Student: The target is a bacterial protein of the polyketide cyclase / dehydrase and lipid transport family.

Target sequence: MPSTHAAQNEGEIVGGAPILDIVDETFIRASRHDLAAAVRERWPSWWPSLTLEVYMDRGWDGMRWTVTGDVVGSAEIWLEEHAPGVLLHHYLRADPTRRGSAYEPRALGKSHRAQRQIARLRRRHVRAWKRIAWSLKDELESDARQHR

Starting binder: MRRRRKSRYFIMAILDEEGNPIAYTFLAENEKGEPTIDTILLSYDEGQPLYTPPVEVTEEEFERKKREAEERQ

This is the structural model for those sequences.
Amino acid sequence: MPSTHAAQNEGEIVGGAPILDIVDETFIRASRHDLAAAVRERWPSWWPSLTLEVYMDRGWDGMRWTVTGDVVGSAEIWLEEHAPGVLLHHYLRADPTRRGSAYEPRALGKSHRAQRQIARLRRRHVRAWKRIAWSLKDELESDARQHR
Amino acid sequence: MRRRRKSRYFIMAILDEEGNPIAYTFLAENEKGEPTIDTILLSYDEGQPLYTPPVEVTEEEFERKKREAEERQ
Repeated sequence: MPSTHAAQNEGEIVGGAPILDIVDETFIRASRHDLAAAVRERWPSWWPSLTLEVYMDRGWDGMRWTVTGDVVGSAEIWLEEHAPGVLLHHYLRADPTRRGSAYEPRALGKSHRAQRQIARLRRRHVRAWKRIAWSLKDELESDARQHR
Repeated sequence: MRRRRKSRYFIMAILDEEGNPIAYTFLAENEKGEPTIDTILLSYDEGQPLYTPPVEVTEEEFERKKREAEERQ
């Protein structure tokens, strides 16, 4: 009887789940072409306290970055056609860094203090993204109405 | 007086849902604590990527893995 759960460990990288696992969806009533252009033009300015390096440019589908700074990990924007507009997806999968390092993950205990620090960091990143996403939404939806 | 810090080397992996590497990010910290970052893309997999935290490695492993990744690119 063949096993359907034969685990393959060669080439597998073992690691834990990211401490920050942020997912956001924002609906924007505009064309994906216009949203993709705005993302490409503006993304270098969105996270001044982080360094993002593009590792995959998906064109009109989105973009993927490696992230360093206050957190280390990966970020993504995915643009899903969702008539009559676009669903803007954002992902941040990252760990907080140690003081004085932009990329060494901080060893965090399970104390209430550590959990509060994680929650505060998460809220900061969530708020920063919401500001960006809503600004895009307001501008692009305003432009779309002018051309109707 | 020796104020040199040892350089430090880390590798972070971005994987597809099956655990295959999509990209490796090579992170190094020089003797002044300044980071260098180099990400090498290995696959154009469009599925939702998984992530592993940076793991500290030796300089020898860092350079070998980086060369290996560059050859696969």

Tutor: All structures and outcomes here come from computed models of the binding interface, not from measurements.

Student: The first round is p.Met12Gln. In the binder's first strand, Met12 rests against target Thr66 and Gly73. What happens?

Tutor: Computed binding hardly moves, so the parent, the best design so far, stays. Gln12 hydrogen-bonds to the Gly73 backbone but leaves Thr66, perhaps an even trade.

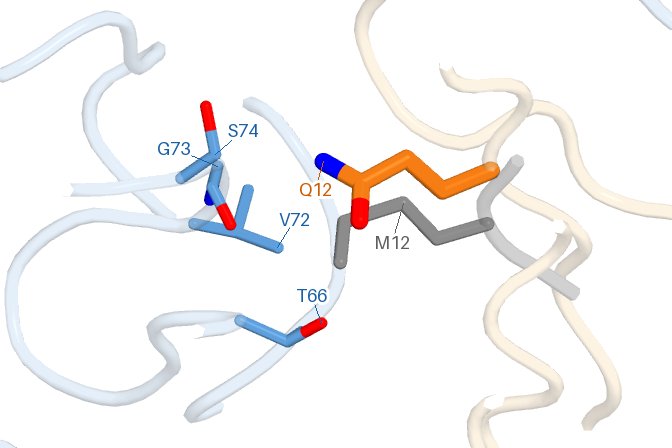
Replacement p.Met12Gln near target Thr66 and Gly73, with the old side chain gray, the new one orange and target residues blue. Only one of the repeated predictions is pictured each time, with dashes for its possible hydrogen bonds; only those that persist from model to model count as bonds in the text.

Student: What about p.Arg8Leu, p.Phe10Ile and p.Tyr24Gln? Arg8 forms a salt bridge with target Glu104, Phe10 contacts target Tyr103 and Glu104, and Tyr24 meets target Ile13.

Tutor: The calculation strongly disfavors them. No reliable complex emerges, possibly because a charge pair and aromatic packing disappear together.

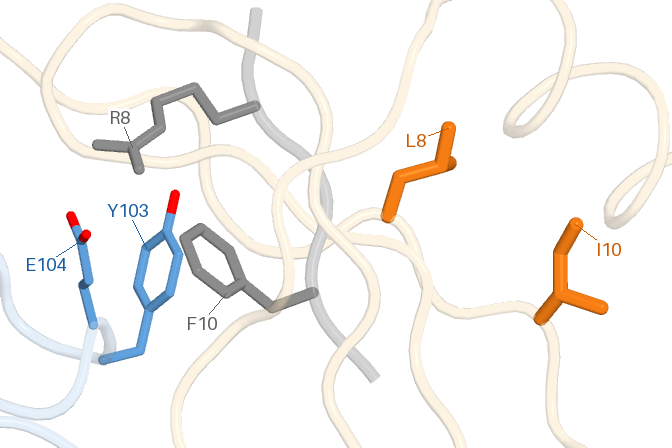
Replacements p.Arg8Leu and p.Phe10Ile, overlaid on the parent's pose beside target Tyr103 and Glu104.

Student: And p.Arg8Lys, p.Gly19Arg, p.Leu41Arg and p.Pro54Asp? Arg8 has its salt bridge, Gly19 and Leu41 graze the target, and loop residue Pro54 sits against target Val72 and Pro105.

Tutor: Computed binding drops sharply, leaving the binder's placement uncertain. Aspartate may suit those nonpolar neighbors poorly, though any of the four could be responsible.

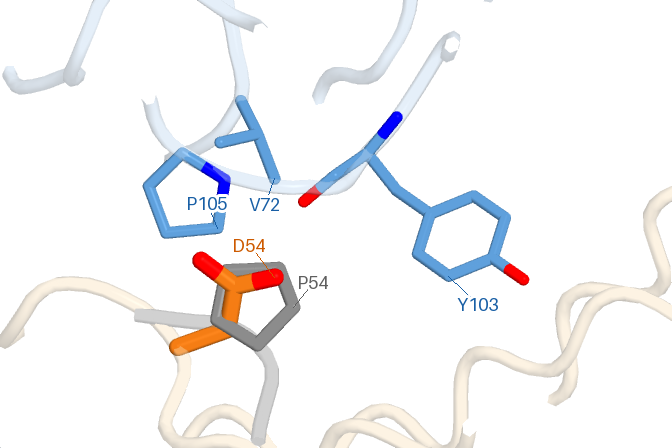
Replacement p.Pro54Asp with target Val72, Tyr103 and Pro105.

Student: First-strand Ala13 touches target Ile13. What does p.Ala13Val do?

Tutor: The predicted effect is neutral. Although larger, valine makes no lasting target contact, and the parent stays.

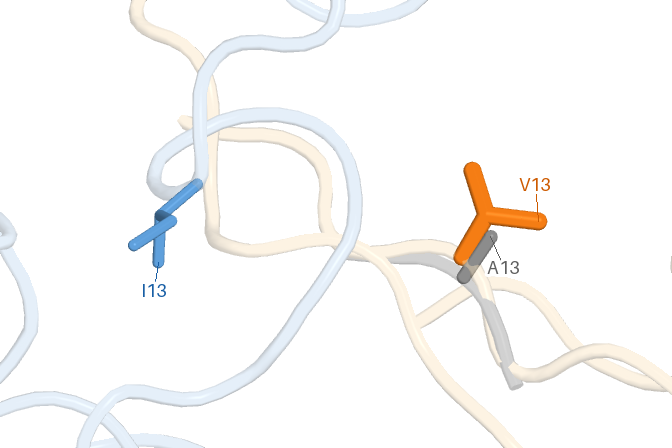
Replacement p.Ala13Val beside target Ile13.

Student: How about p.Asp38Tyr, where the third strand just brushes target Glu53?

Tutor: Computed binding is about level, so Asp38 remains. Tyrosine also only brushes Glu53, while binder Gln48 loses its packing against target Arg93.

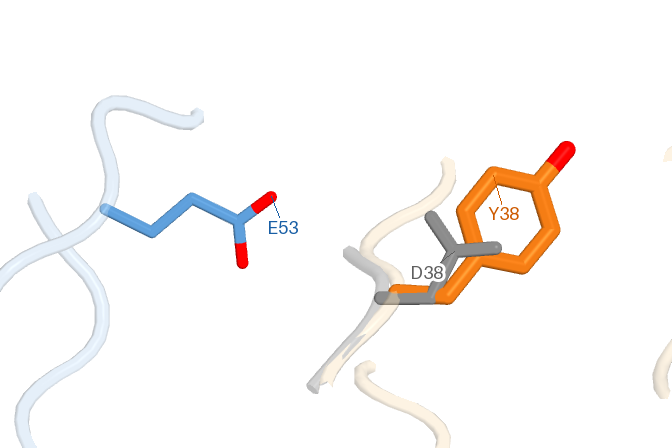
Replacement p.Asp38Tyr beside target Glu53.

Student: Next come p.Phe10Ile, p.Glu46Arg and p.Tyr51Trp. Phe10 contacts target Tyr103 and Glu104, and Glu46's backbone hydrogen-bonds to target Arg64. Loop residue Tyr51 nestles among target Pro18, Gly73, Arg93 and Ala94, hydrogen-bonding to target Asp95 and Val72.

Tutor: They are predicted to diminish binding. Ile10 keeps only Tyr103, Arg46 loses the backbone bond, and Trp51 loses Arg93 and both hydrogen bonds. Tyrosine's hydroxyl probably matters, but this round doesn't isolate it.

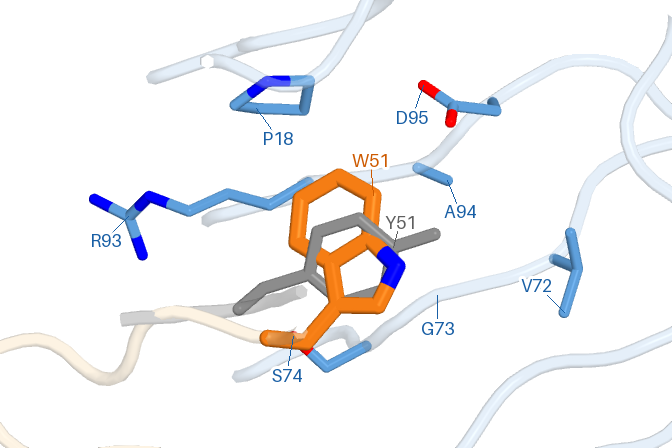
Replacement p.Tyr51Trp among target Pro18, Val72, Arg93 and Asp95.

Student: Third-strand Thr39 lies against target Tyr55 and Thr66, hydrogen-bonding to the latter. What of p.Thr39Ala?

Tutor: Computed binding goes up greatly, making this the new parent. Ala39 keeps Tyr55, binder Thr25 takes over the bond to Thr66, and binder Leu41 meets target Met56. The smaller side chain may let the strands settle together better.

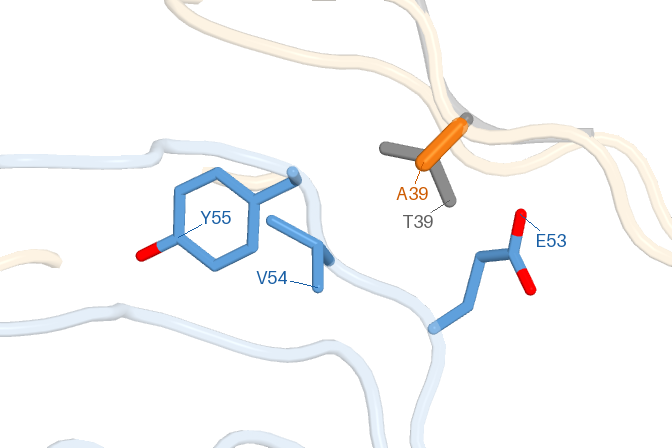
Replacement p.Thr39Ala near target Glu53 and Tyr55, with the old binder overlaid on the new pose.

Student: Then p.Leu41Gln, p.Glu46Asp and p.Thr52Leu? Leu41 touches target Met56, Glu46 bonds to target Arg64 but lies near target Asp61, and Thr52 has no regular partner.

Tutor: The calculation favors them, and all three carry forward. Gln41 retains Met56, Asp46 skims target Arg58 and Arg64, and Leu52 finds no steady partner. Binder Tyr44 gains a hydrogen bond to Arg58. Shortening the acid may ease repulsion from Asp61.

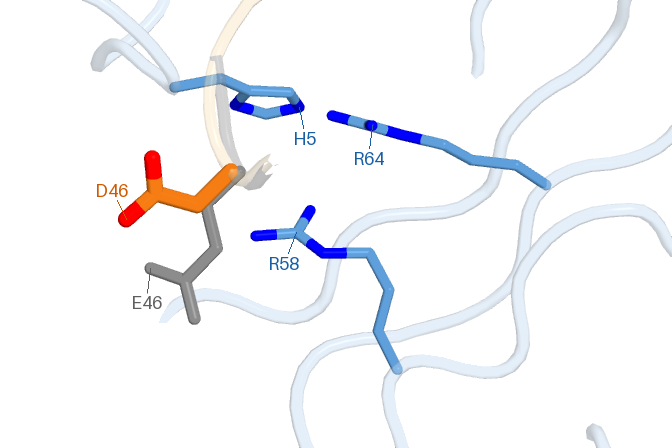
Replacement p.Glu46Asp with target His5, Arg58 and Arg64.

Student: What about p.Glu18Gln and p.Thr25Leu? Glu18 has no stable target contact, while second-strand Thr25 touches and hydrogen-bonds to target Thr66.

Tutor: The predicted effect is positive, and both join the parent. Leu25 spans target Glu53 and Thr66, so packing against their carbon atoms may outweigh the lost bond. Gln18 remains unengaged.

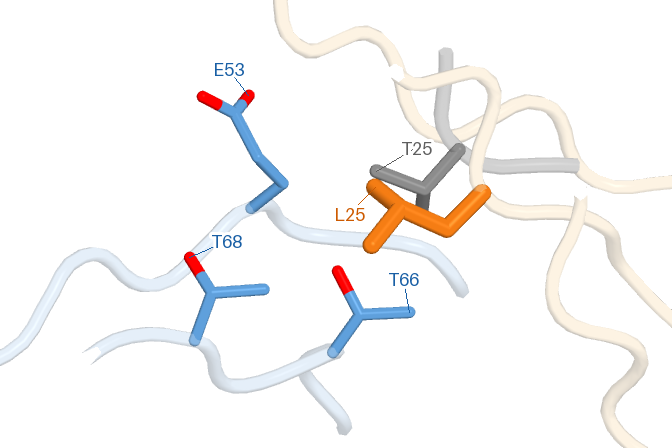
Replacement p.Thr25Leu with target Glu53, Thr66 and Thr68.

Student: Binder Phe10 still leans on target Tyr103 and Glu104. How does p.Phe10Arg fare?

Tutor: It is predicted to diminish binding severely, and no dependable arrangement appears. Despite the nearby acid, this site seems to need a nonpolar ring more than a positive charge.

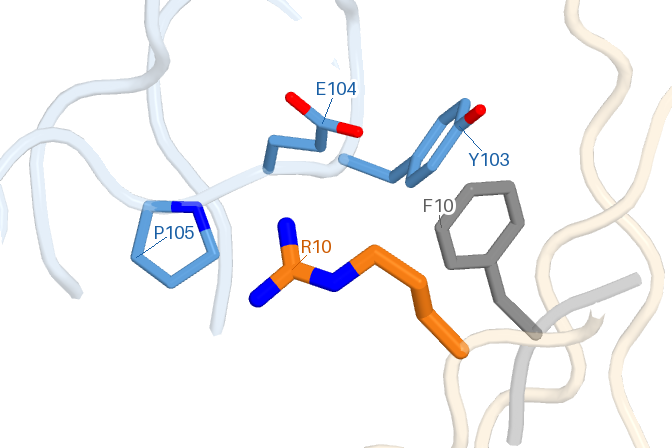
Replacement p.Phe10Arg with target Tyr103, Glu104 and Pro105.

Student: Consider p.Leu27Ile, p.Gln48Leu, p.Leu50Ser and p.Pro53Leu. Leu27 contacts target Tyr103, Gln48 grazes target Arg93, Leu50 lacks a partner, and Pro53 grazes target Pro105.

Tutor: Together they are predicted to boost binding, giving a new parent. Leu53 fits against target Asp95 and Pro105, while the other three keep similar contacts. The binder shifts, and its Tyr51 switches a backbone partner from target Val72 to Ala94. Leucine's reach at position 53 plausibly helps, though the credit is shared.

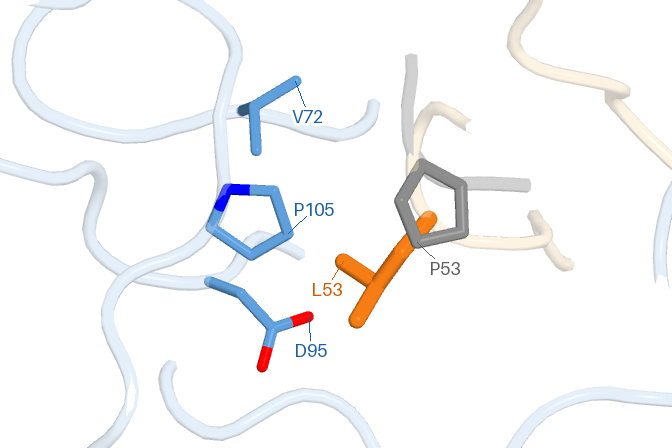
Replacement p.Pro53Leu with target Val72, Asp95 and Pro105.

Student: And p.Glu29Ser with p.Leu52Gly? Glu29 hydrogen-bonds to target Tyr103, and Leu52 now rests on target Ala6.

Tutor: Computed binding goes down. Ser29 keeps the bond, but Gly52 merely skims target Ile13 and Val14, and binder Tyr44 loses its bond to target Arg58. Glycine may both remove packing and loosen the loop.

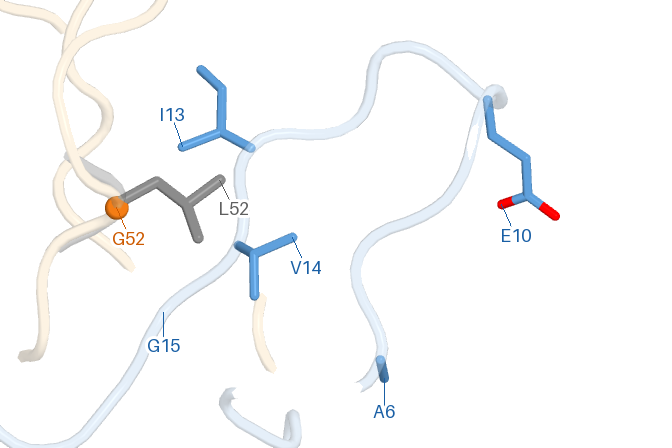
Replacement p.Leu52Gly with target Ala6, Ile13 and Val14.

Student: In the binder's helix, Glu61 has no consistent target contact and Lys65 scarcely reaches target Glu10. What do p.Glu61Tyr and p.Lys65Asn do?

Tutor: The predicted effect is strongly negative, with no trustworthy placement. Those sparse contacts don't explain it.

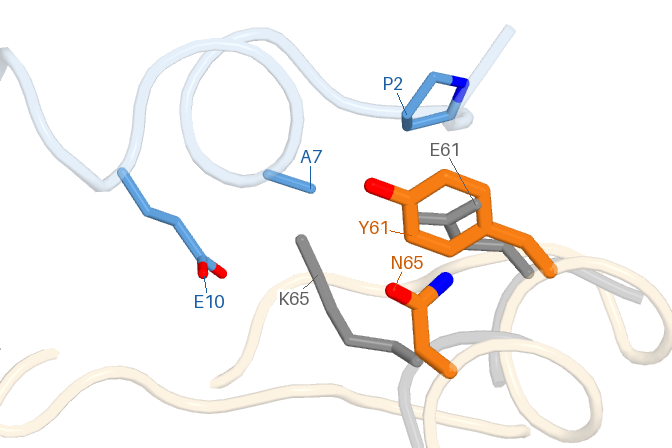
Replacements p.Glu61Tyr and p.Lys65Asn, overlaid on the parent's pose near target Pro2, Ala7 and Glu10.

Student: How about p.Arg8Glu, p.Ile37Arg and p.Val57Ile? Arg8 pairs with target Glu104, Ile37 lies against target Glu53, and Val57 has no firm contact.

Tutor: This set is heavily disfavored by the calculation, which finds no convincing complex. Turning a salt bridge into two neighboring acids is one plausible cause, and losing isoleucine's packing is another.

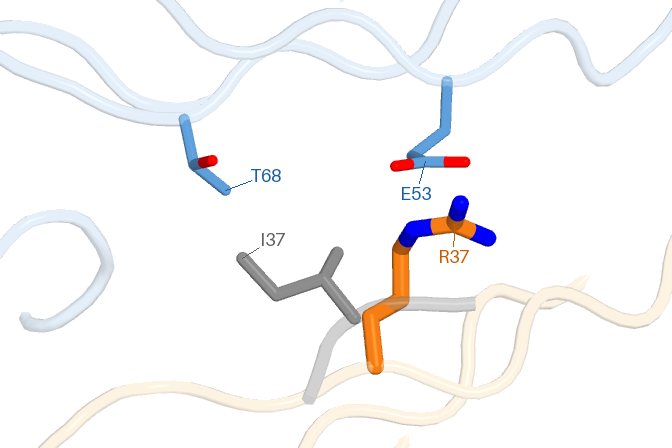
Replacement p.Ile37Arg, overlaid on the parent's pose near target Glu53 and Thr68.

Student: What follows from p.Leu25Ile and p.Asp46Glu? Leu25 spans target Glu53 and Thr66, while Asp46 skims target Arg58 and Arg64.

Tutor: Computed binding falls. The binder shifts, Ile25 loses Glu53, and binder Met12 loses Thr66, while Glu46 stays peripheral. Branching next to the backbone may fit position 25 less well, although the longer acid could contribute.

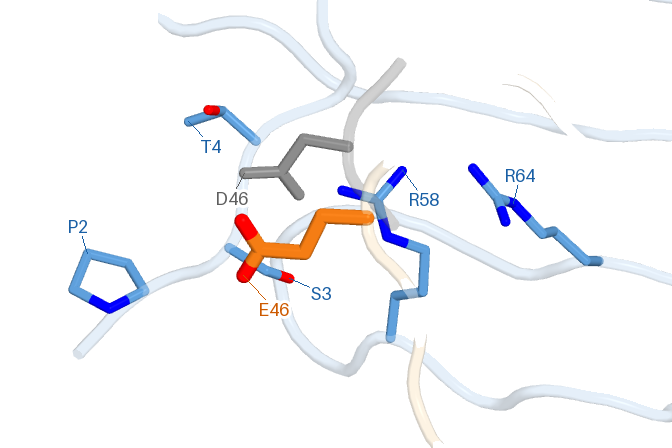
Replacement p.Asp46Glu with target Pro2, Arg58 and Arg64.

Student: And p.Tyr24Arg, p.Leu25Val, p.Leu53Ala and p.Lys65Glu? Tyr24 now lacks a steady partner, Leu25 contacts target Glu53 and Thr66, Leu53 meets target Asp95 and Pro105, and Lys65 grazes target Glu10.

Tutor: They are predicted to diminish binding greatly. The binder shifts, Val25 keeps only Thr66, Ala53 keeps only Pro105, and neither Arg24 nor Glu65 engages. Shortening both leucines probably costs useful packing.

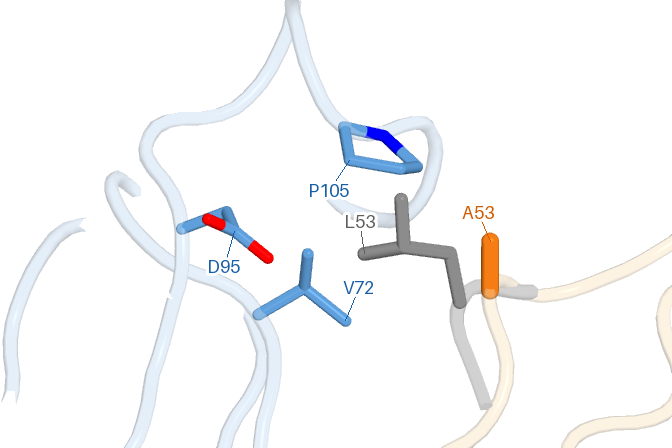
Replacement p.Leu53Ala with target Val72, Asp95 and Pro105.

Student: Which design comes out best overall?

Tutor: The current parent, with computed binding far above the start. It carries p.Glu18Gln, p.Thr25Leu, p.Leu27Ile, p.Thr39Ala, p.Leu41Gln, p.Glu46Asp, p.Gln48Leu, p.Leu50Ser, p.Thr52Leu and p.Pro53Leu.

Its sequence: MRRRRKSRYFIMAILDEQGNPIAYLFIAENEKGEPTIDAIQLSYDDGLPSYLLPVEVTEEEFERKKREAEERQ

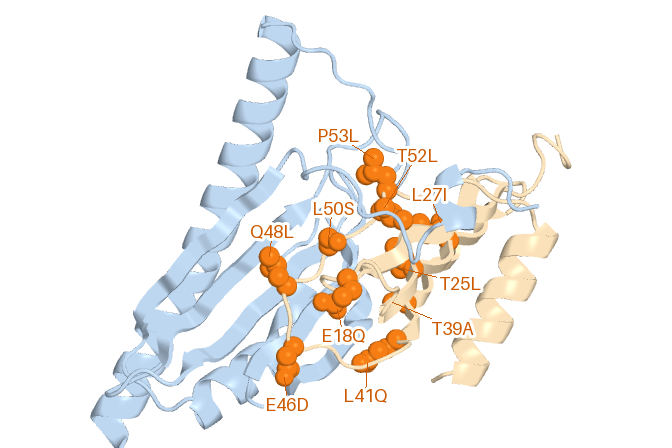
The whole final complex, with the target pale blue, the binder pale orange and side chains differing from the start as orange spheres.

Student: So what does this target want from a binder?

Tutor: The predictions favor a mostly nonpolar binder face against target Glu53, Tyr55 and Thr66, with small alanine at position 39 and leucine at 25. Beside target Tyr103 and Glu104, they favor aromatic Phe10 and positive Arg8. In the binder's loop, they favor Tyr51 hydrogen-bonding to target Asp95, leucines at 52 and 53, and the shorter acid at 46.

Ala39 and Phe10 have the clearest support, from single replacements; the rest is inferred from combinations. The predictions argue against arginine at binder position 10 and, more tentatively, against reversing the charge at 8, shrinking those leucines, or assuming the helix is free to change.